Interviewer: The target is a YggU family protein from Blumeria, possibly a single domain of it: MFTTPYRKISAIKYIGNRILLQCQIKTGVAMVRSGIISVSDDQVKIGVIAQPRDSEANSEVCRVLSELFKCPMSDVEIVRGHKSRVKRLAIMQIGVKWGDNVEKITTEIRNKLEQAVNK

The starting design is this 69-residue minibinder: SLLEEEYKIFEKLEIRGSEEEINQLLQIMAKTLGGSLKEELDNAKSGQHEADIQFKYFVKYMEKILKNQ

This is the structural model for those sequences.
Amino acid sequence: MFTTPYRKISAIKYIGNRILLQCQIKTGVAMVRSGIISVSDDQVKIGVIAQPRDSEANSEVCRVLSELFKCPMSDVEIVRGHKSRVKRLAIMQIGVKWGDNVEKITTEIRNKLEQAVNK
Amino acid sequence: SLLEEEYKIFEKLEIRGSEEEINQLLQIMAKTLGGSLKEELDNAKSGQHEADIQFKYFVKYMEKILKNQ
Repeated sequence: MFTTPYRKISAIKYIGNRILLQCQIKTGVAMVRSGIISVSDDQVKIGVIAQPRDSEANSEVCRVLSELFKCPMSDVEIVRGHKSRVKRLAIMQIGVKWGDNVEKITTEIRNKLEQAVNK
Repeated sequence: SLLEEEYKIFEKLEIRGSEEEINQLLQIMAKTLGGSLKEELDNAKSGQHEADIQFKYFVKYMEKILKNQ
């Protein structure tokens, strides 16, 4: 007997000094449309210039996030979905000081992503 | 401490676990602990609130299975 899922998918979490993003990747976009396309409750949509199944798409996704969060590329990891348009991204926050209120942290991360839309 | 180790296990699952694996664990935890895990998750106000609920139940689950070992 199948059961319903026990939890919702969330676009943004902050756990273990990492930002976790649930992303949907749209490939083959024009340069002016690359970057953060939209932020919803359950995904961050990211546009990249690279074509589908191109190894450069994963690097471009990481670069978009590296530039947005002003961290080195090595701090951004695709932790799931390497060959899928649906990916989980982890961004290490080594040396970054956020407050102790995790709900405020995720709100600030959401605000940062939303401010990057159409840039 | 044991709580730190439990949190590290929880972190690893959240970062790298599949949604299917996580839901299977939540289902096992709900069955083992009884009570209202599904209801609390359904009423969570945010994904972070959901994660806090999951961690709370994970700690209770680990304590129960370790006590019974």

How does it sit?

Designer: Every structure and binding effect here is a computational prediction, not a measurement. The binder's first helix lies against target Ile15, Arg18 and Leu20. Its second and third helices surround Tyr6 in the target's N-terminal loop, while its fourth reaches target Lys8, Tyr14 and Glu103. Binder Glu14 and Glu19 form salt bridges with target Arg7.

Interviewer: With this as our reference, if we mutate binder Ile15 to Val, does it hold on any differently?

Designer: Yes, it is predicted to lose much of its hold, with no reliable pose. Ile15 nestles against target Arg18, Leu20 and Val79. Valine is a carbon shorter and may underfill that patch.

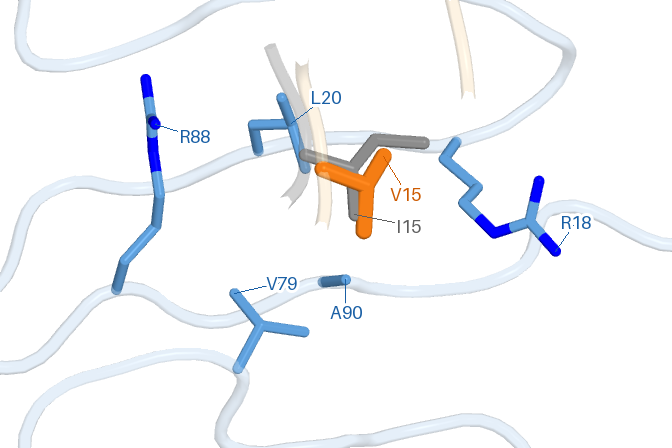
Binder Ile15 to Val near target Arg18, Leu20 and Val79, with the old side chain gray, the new orange and target residues blue. In every panel, a dashed line is a polar contact in that particular model; the text follows the consensus of the predictions, so the two can differ.

Interviewer: Is binding lower or higher after Lys38 to Tyr with Glu50 to Asp?

Designer: Much lower in the prediction, which finds no convincing placement. In the reference, Lys38 hydrogen-bonds to target Pro5's backbone, and Glu50 to target Lys8's. A rigid ring or a shortened acid might spoil those bonds.

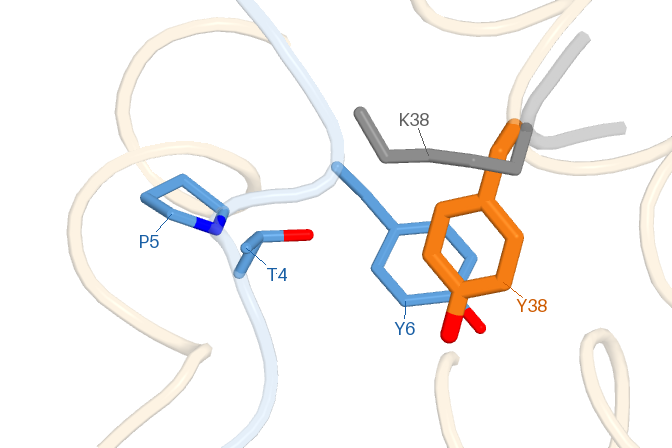
Lys38 to Tyr, overlaid on the earlier pose, beside target Pro5 and Tyr6.

Interviewer: Imagine only Glu19 to Asp and Leu26 to Phe. How would affinity compare?

Designer: Predicted affinity is lower than the reference's. Asp19 keeps the salt bridges to target Arg7 and Arg88, but Phe26 touches target Tyr6 without leucine's contact with Arg7. Binder Gln54 also loses its hydrogen bond to that arginine. Either mutation could be responsible.

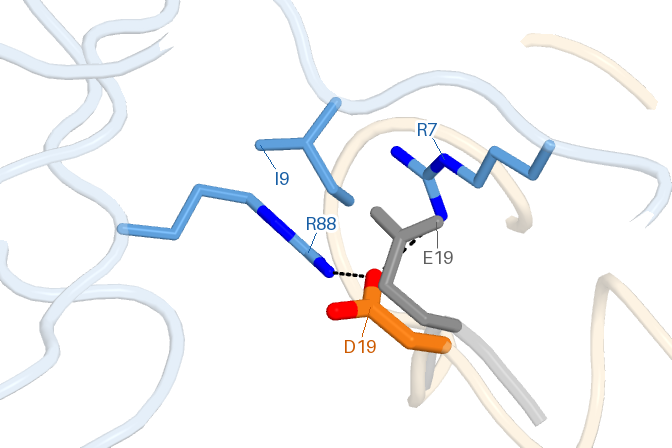
Glu19 to Asp with target Arg7, Ile9 and Arg88.

Interviewer: Does Leu26 to Ala alone reduce binding?

Designer: Yes, computed binding falls. Alanine still meets target Tyr6 but not Arg7, and binder Glu19 loses its salt bridge to Arg7. Leucine probably helps position that arginine.

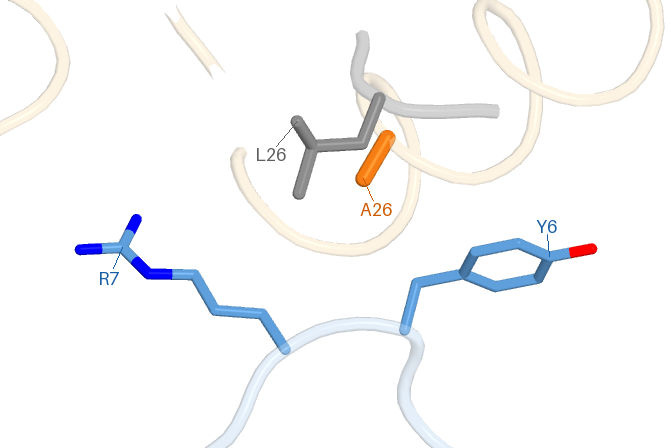
Leu26 to Ala beside target Tyr6 and Arg7.

Interviewer: Following Glu50 to Tyr, how does the binder compare with the reference?

Designer: It is predicted to bind worse. Tyrosine preserves glutamate's contacts with target Arg7 and Lys8 and adds a hydrogen bond to target Tyr6's backbone, though binder Gln48 loses its packing against target Glu103. The contacts don't clearly explain the decline.

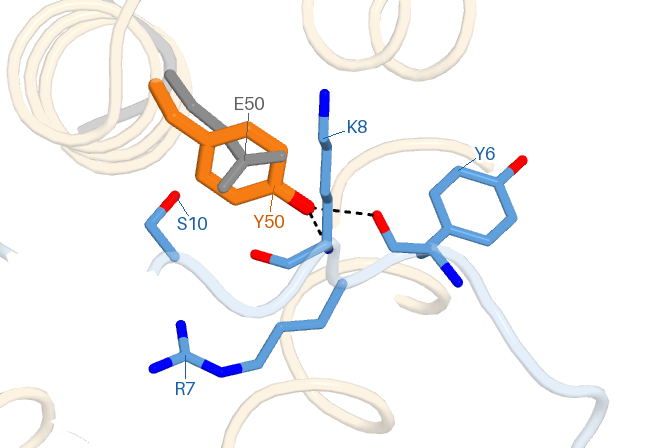
Glu50 to Tyr among target Tyr6, Arg7, Lys8 and Ser10.

Interviewer: If we swap in Ala51 to Ile and Ile65 to Leu, does the hold change?

Designer: Yes, the modelled hold is better, and this becomes the reference. Ala51 had no lasting target contact, whereas Ile51, in the fourth helix, rests against target Lys13 and Ile15. Binder Tyr7 and Ile15 also gain contact with target Ile15, although binder Ile15 leaves Val79. Position 65 stays off the interface. Added hydrophobic burial is a plausible cause, but neither mutation is tested alone.

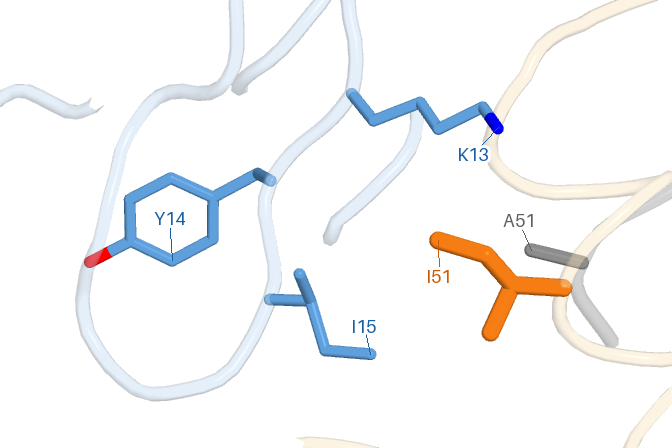
Ala51 to Ile beside target Lys13, Tyr14 and Ile15.

Interviewer: Is binding lower or higher after Glu20 to Gly and Leu41 to Ile?

Designer: Far lower, as computed. Glu20 only grazed target Met1, and glycine makes no steady contact. Leu41 sat against target Tyr6, which isoleucine merely brushes, and binder Ile51 loses target Ile15. Altered branching may loosen the packing, or glycine may destabilize the second helix.

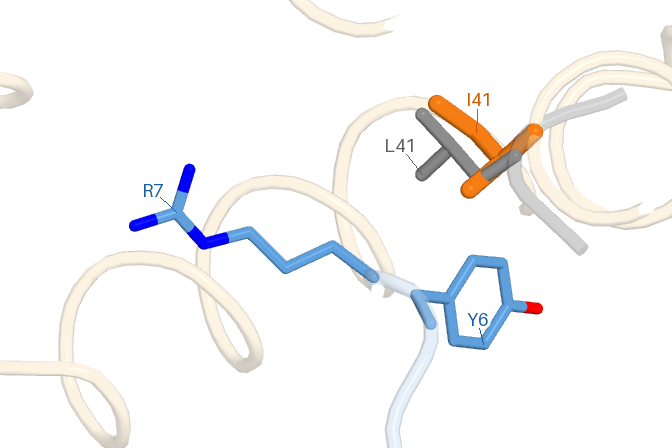
Leu41 to Ile near target Tyr6 and Arg7.

Interviewer: Picture the reference with just Glu11 to Val. What happens to affinity?

Designer: Expected affinity is much lower, and the binder adopts a different pose. Glu11 lay along target Ile15 and Gly16, while valine finds no stable partner. A longer side chain seems to suit this spot.

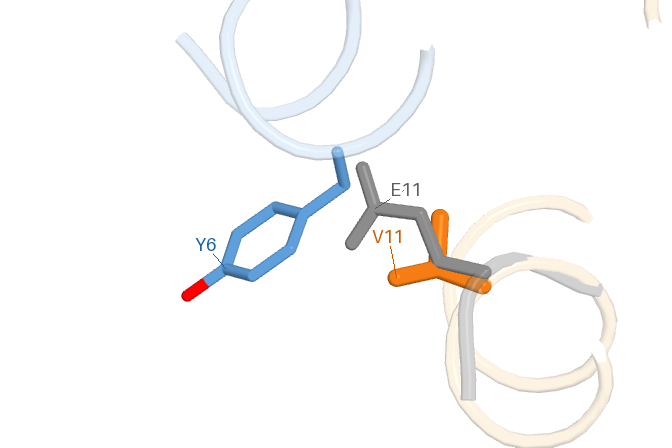
Glu11 to Val, with the old binder overlaid on the new pose and target Tyr6 drawn.

Interviewer: Do Tyr7 to Phe and Glu19 to Lys reduce binding?

Designer: Yes, sharply, in the prediction. Phe7 keeps tyrosine's contact with target Ile15 and adds Gly16. Lys19 still touches target Ile9 but forfeits the salt bridges to Arg7 and Arg88. Placing a positive charge by those arginines is the likelier problem, though this trial doesn't isolate it.

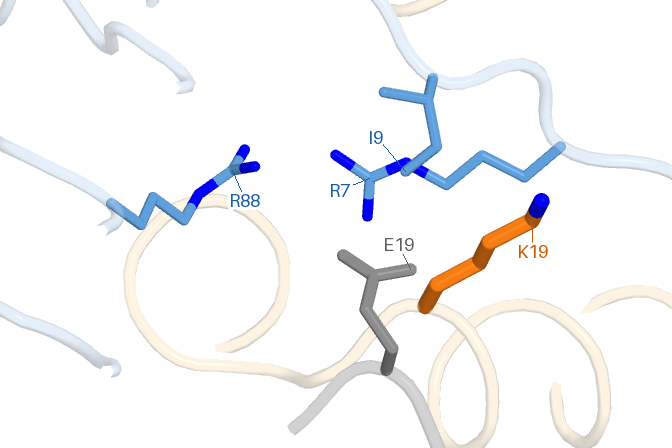
Glu19 to Lys with target Arg7, Ile9 and Arg88.

Interviewer: Following Ile15 to Val with Leu26 to Ile, how does it compare?

Designer: It is predicted to bind far worse, without a dependable pose. Binder Ile15 covered target Ile15, Arg18 and Leu20, and Leu26 covered target Tyr6 and Arg7. Valine was already costly alone, so this says little about Ile26.

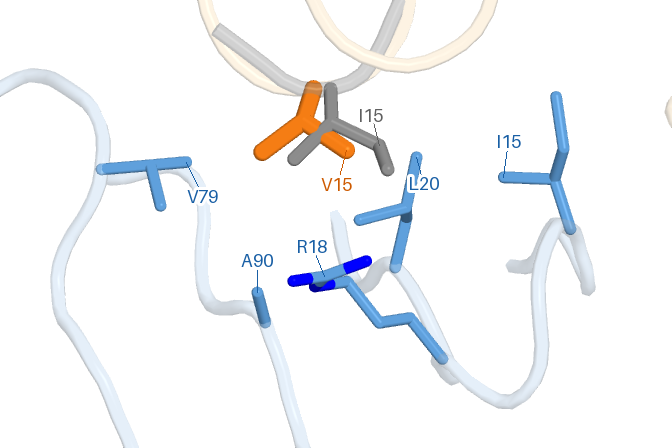
Binder Ile15 to Val near target Ile15, Arg18 and Leu20.

Interviewer: If we swap in Lys38 to Leu, does it hold on differently?

Designer: Yes, its predicted hold is far weaker, and its placement becomes uncertain. In this reference, Lys38 lies against target Tyr6 and hydrogen-bonds to its backbone. Leucine can pack but has no side-chain donor, so lysine's reach and polar tip may both matter.

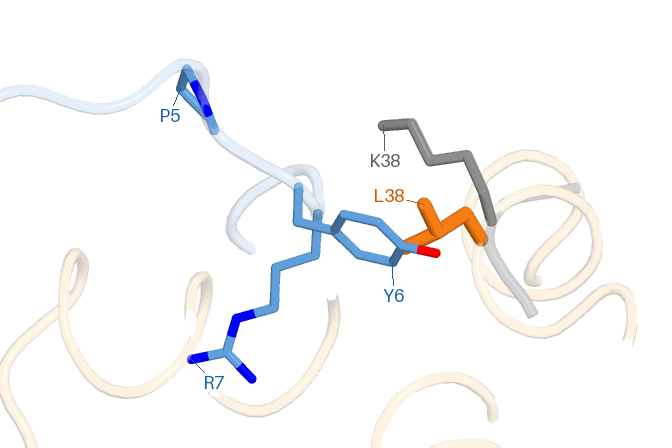
Lys38 to Leu, overlaid on the earlier pose, near target Pro5, Tyr6 and Arg7.

Interviewer: Is binding lower or higher after Lys64 to Tyr?

Designer: Neither; it is computed to be essentially the same, so we keep the reference. This fourth-helix position makes no lasting target contact with either side chain, which probably explains its tolerance.

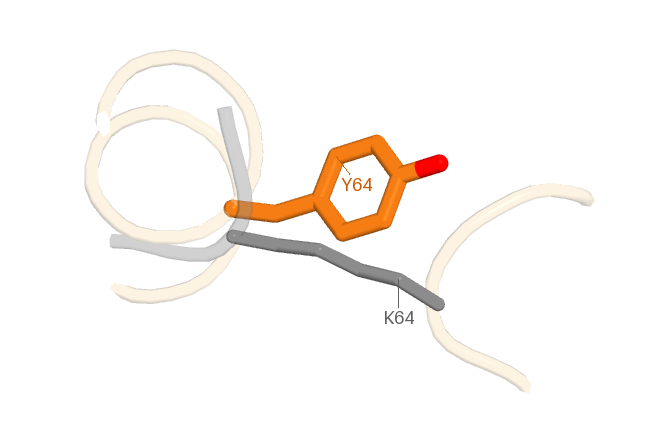
Lys64 to Tyr, with no target residue close enough to draw.

Interviewer: Imagine Arg16 to Tyr together with Glu50 to Arg. How would affinity compare?

Designer: Predicted affinity is roughly unchanged, and the reference stays. Tyr16 gives up a salt bridge with target Glu77, but escapes the like charge of target Arg18 and meets Val79. Arg50 trades glutamate's current bonds to target Ser10 and Lys13 for packing against Lys8. Gains and losses may cancel.

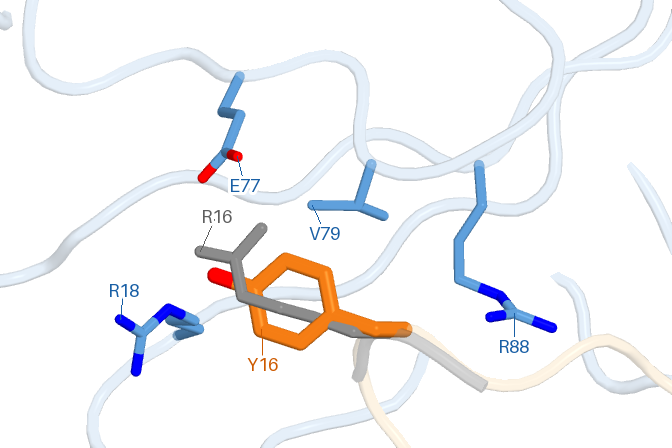
Arg16 to Tyr among target Arg18, Glu77, Val79 and Arg88.

Interviewer: Do Glu11 to Gln and Ala44 to Pro reduce binding?

Designer: Yes, predicted binding drops steeply, and no trustworthy pose emerges. Glu11 lay against target Ile15 and Gly16, and Ala44's backbone hydrogen-bonded to target Lys8. Proline could distort that binder loop, or glutamate's charge could matter; the pair leaves this open.

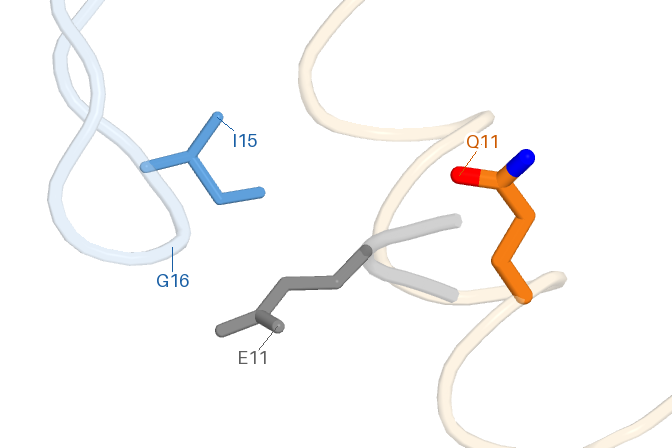
Glu11 to Gln, overlaid on the earlier pose, beside target Ile15 and Gly16.

Interviewer: Following Glu50 to Gln, how does it compare with the reference?

Designer: It is predicted to bind better, and becomes the new reference. Glutamine exchanges the hydrogen bond to target Ser10 and salt bridge to Lys13 for a hydrogen bond to Lys8's backbone. Its amide may suit that backbone while keeping glutamate's size. Still, Glu50 and Tyr50 also bonded there in earlier structures, so the contacts don't fully explain the gain.

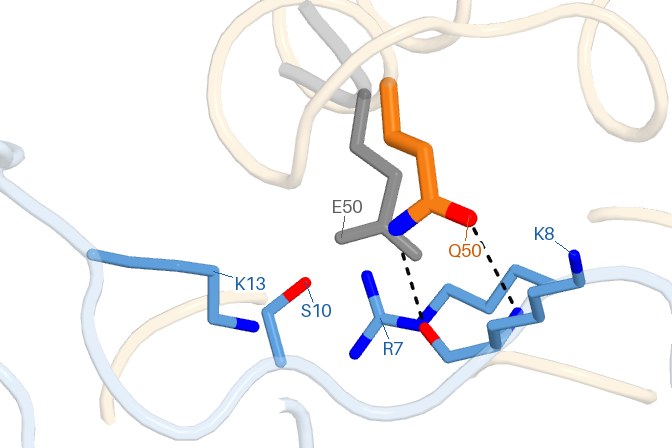
Glu50 to Gln among target Arg7, Lys8, Ser10 and Lys13.

Interviewer: If we swap in Ala30 to Ile and Leu41 to Glu, does the hold change?

Designer: Yes, the modelled hold largely goes, with no settled pose. Both original residues press against target Tyr6. Isoleucine might crowd the ring, while glutamate puts a charge where a hydrophobic side chain sat.

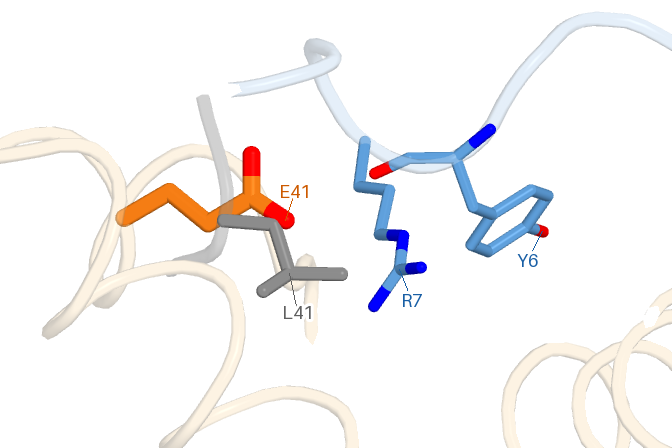
Leu41 to Glu, overlaid on the earlier pose, near target Tyr6 and Arg7.

Interviewer: Is binding lower or higher after Lys38 to Leu with Gln54 to Glu?

Designer: Much lower by prediction, with no reliable placement. Lys38 flanked target Tyr6, and Gln54 hydrogen-bonded to target Arg7. An acid might seem apt beside arginine, but Leu38 alone was already damaging, so we can't judge Glu54.

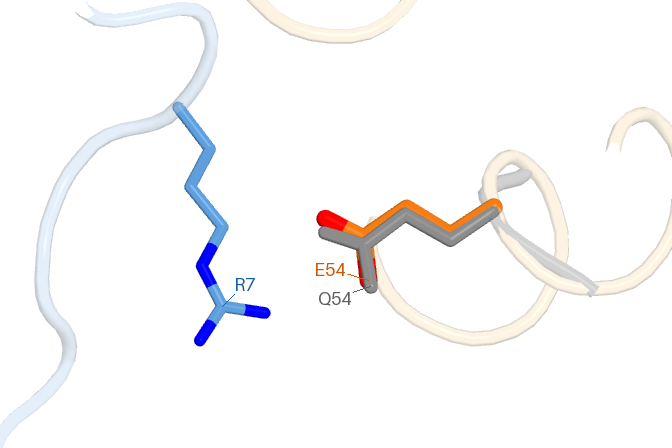
Gln54 to Glu, overlaid on the earlier pose, beside target Arg7.

Interviewer: Suppose only Glu11 to Asp and Ile22 to Phe. How would affinity compare?

Designer: Expected affinity is far below the reference's, and the pose is uncertain. Aspartate keeps the charge but may fall short of target Ile15 and Gly16. Phenylalanine may be too bulky where Ile22 met target Arg7. Their effects can't be separated.

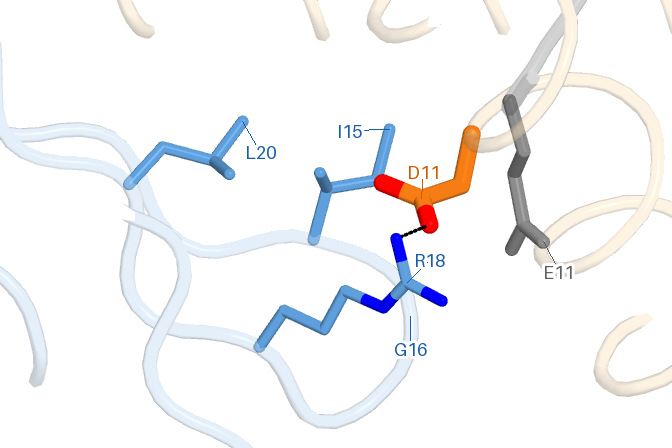
Glu11 to Asp near target Ile15, Gly16, Arg18 and Leu20.

Interviewer: Which design is best overall?

Designer: The one carrying Glu50 to Gln, Ala51 to Ile and Ile65 to Leu. It has a confidently modelled interface and is predicted to bind far better than the start: SLLEEEYKIFEKLEIRGSEEEINQLLQIMAKTLGGSLKEELDNAKSGQHQIDIQFKYFVKYMEKLLKNQ

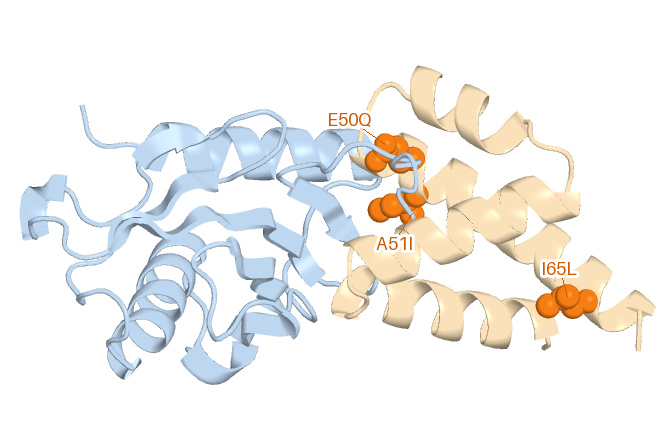
The final complex, target pale blue and binder pale orange, with side chains that differ from the start as orange spheres.

Interviewer: What does this target want from a binder?

Designer: The predictions favor enclosing target Tyr6 with binder Leu26, Ala30, Leu41 and the long, polar-tipped Lys38. Around target Arg7, they favor an acid at binder position 19, alongside Glu14, Ile22 and Gln54. Around target Ile15, they favor binder Glu11 and hydrophobic isoleucines at 15 and 51. At binder position 50, neutral glutamine facing target Lys8's backbone does best.

They argue against shortening binder residues 11, 15 or 26, or putting leucine at 38 or tyrosine at 50. On the weaker evidence of paired mutations, they also discourage a positive charge at 19, an acid at 41, glycine at 20 and proline at 44.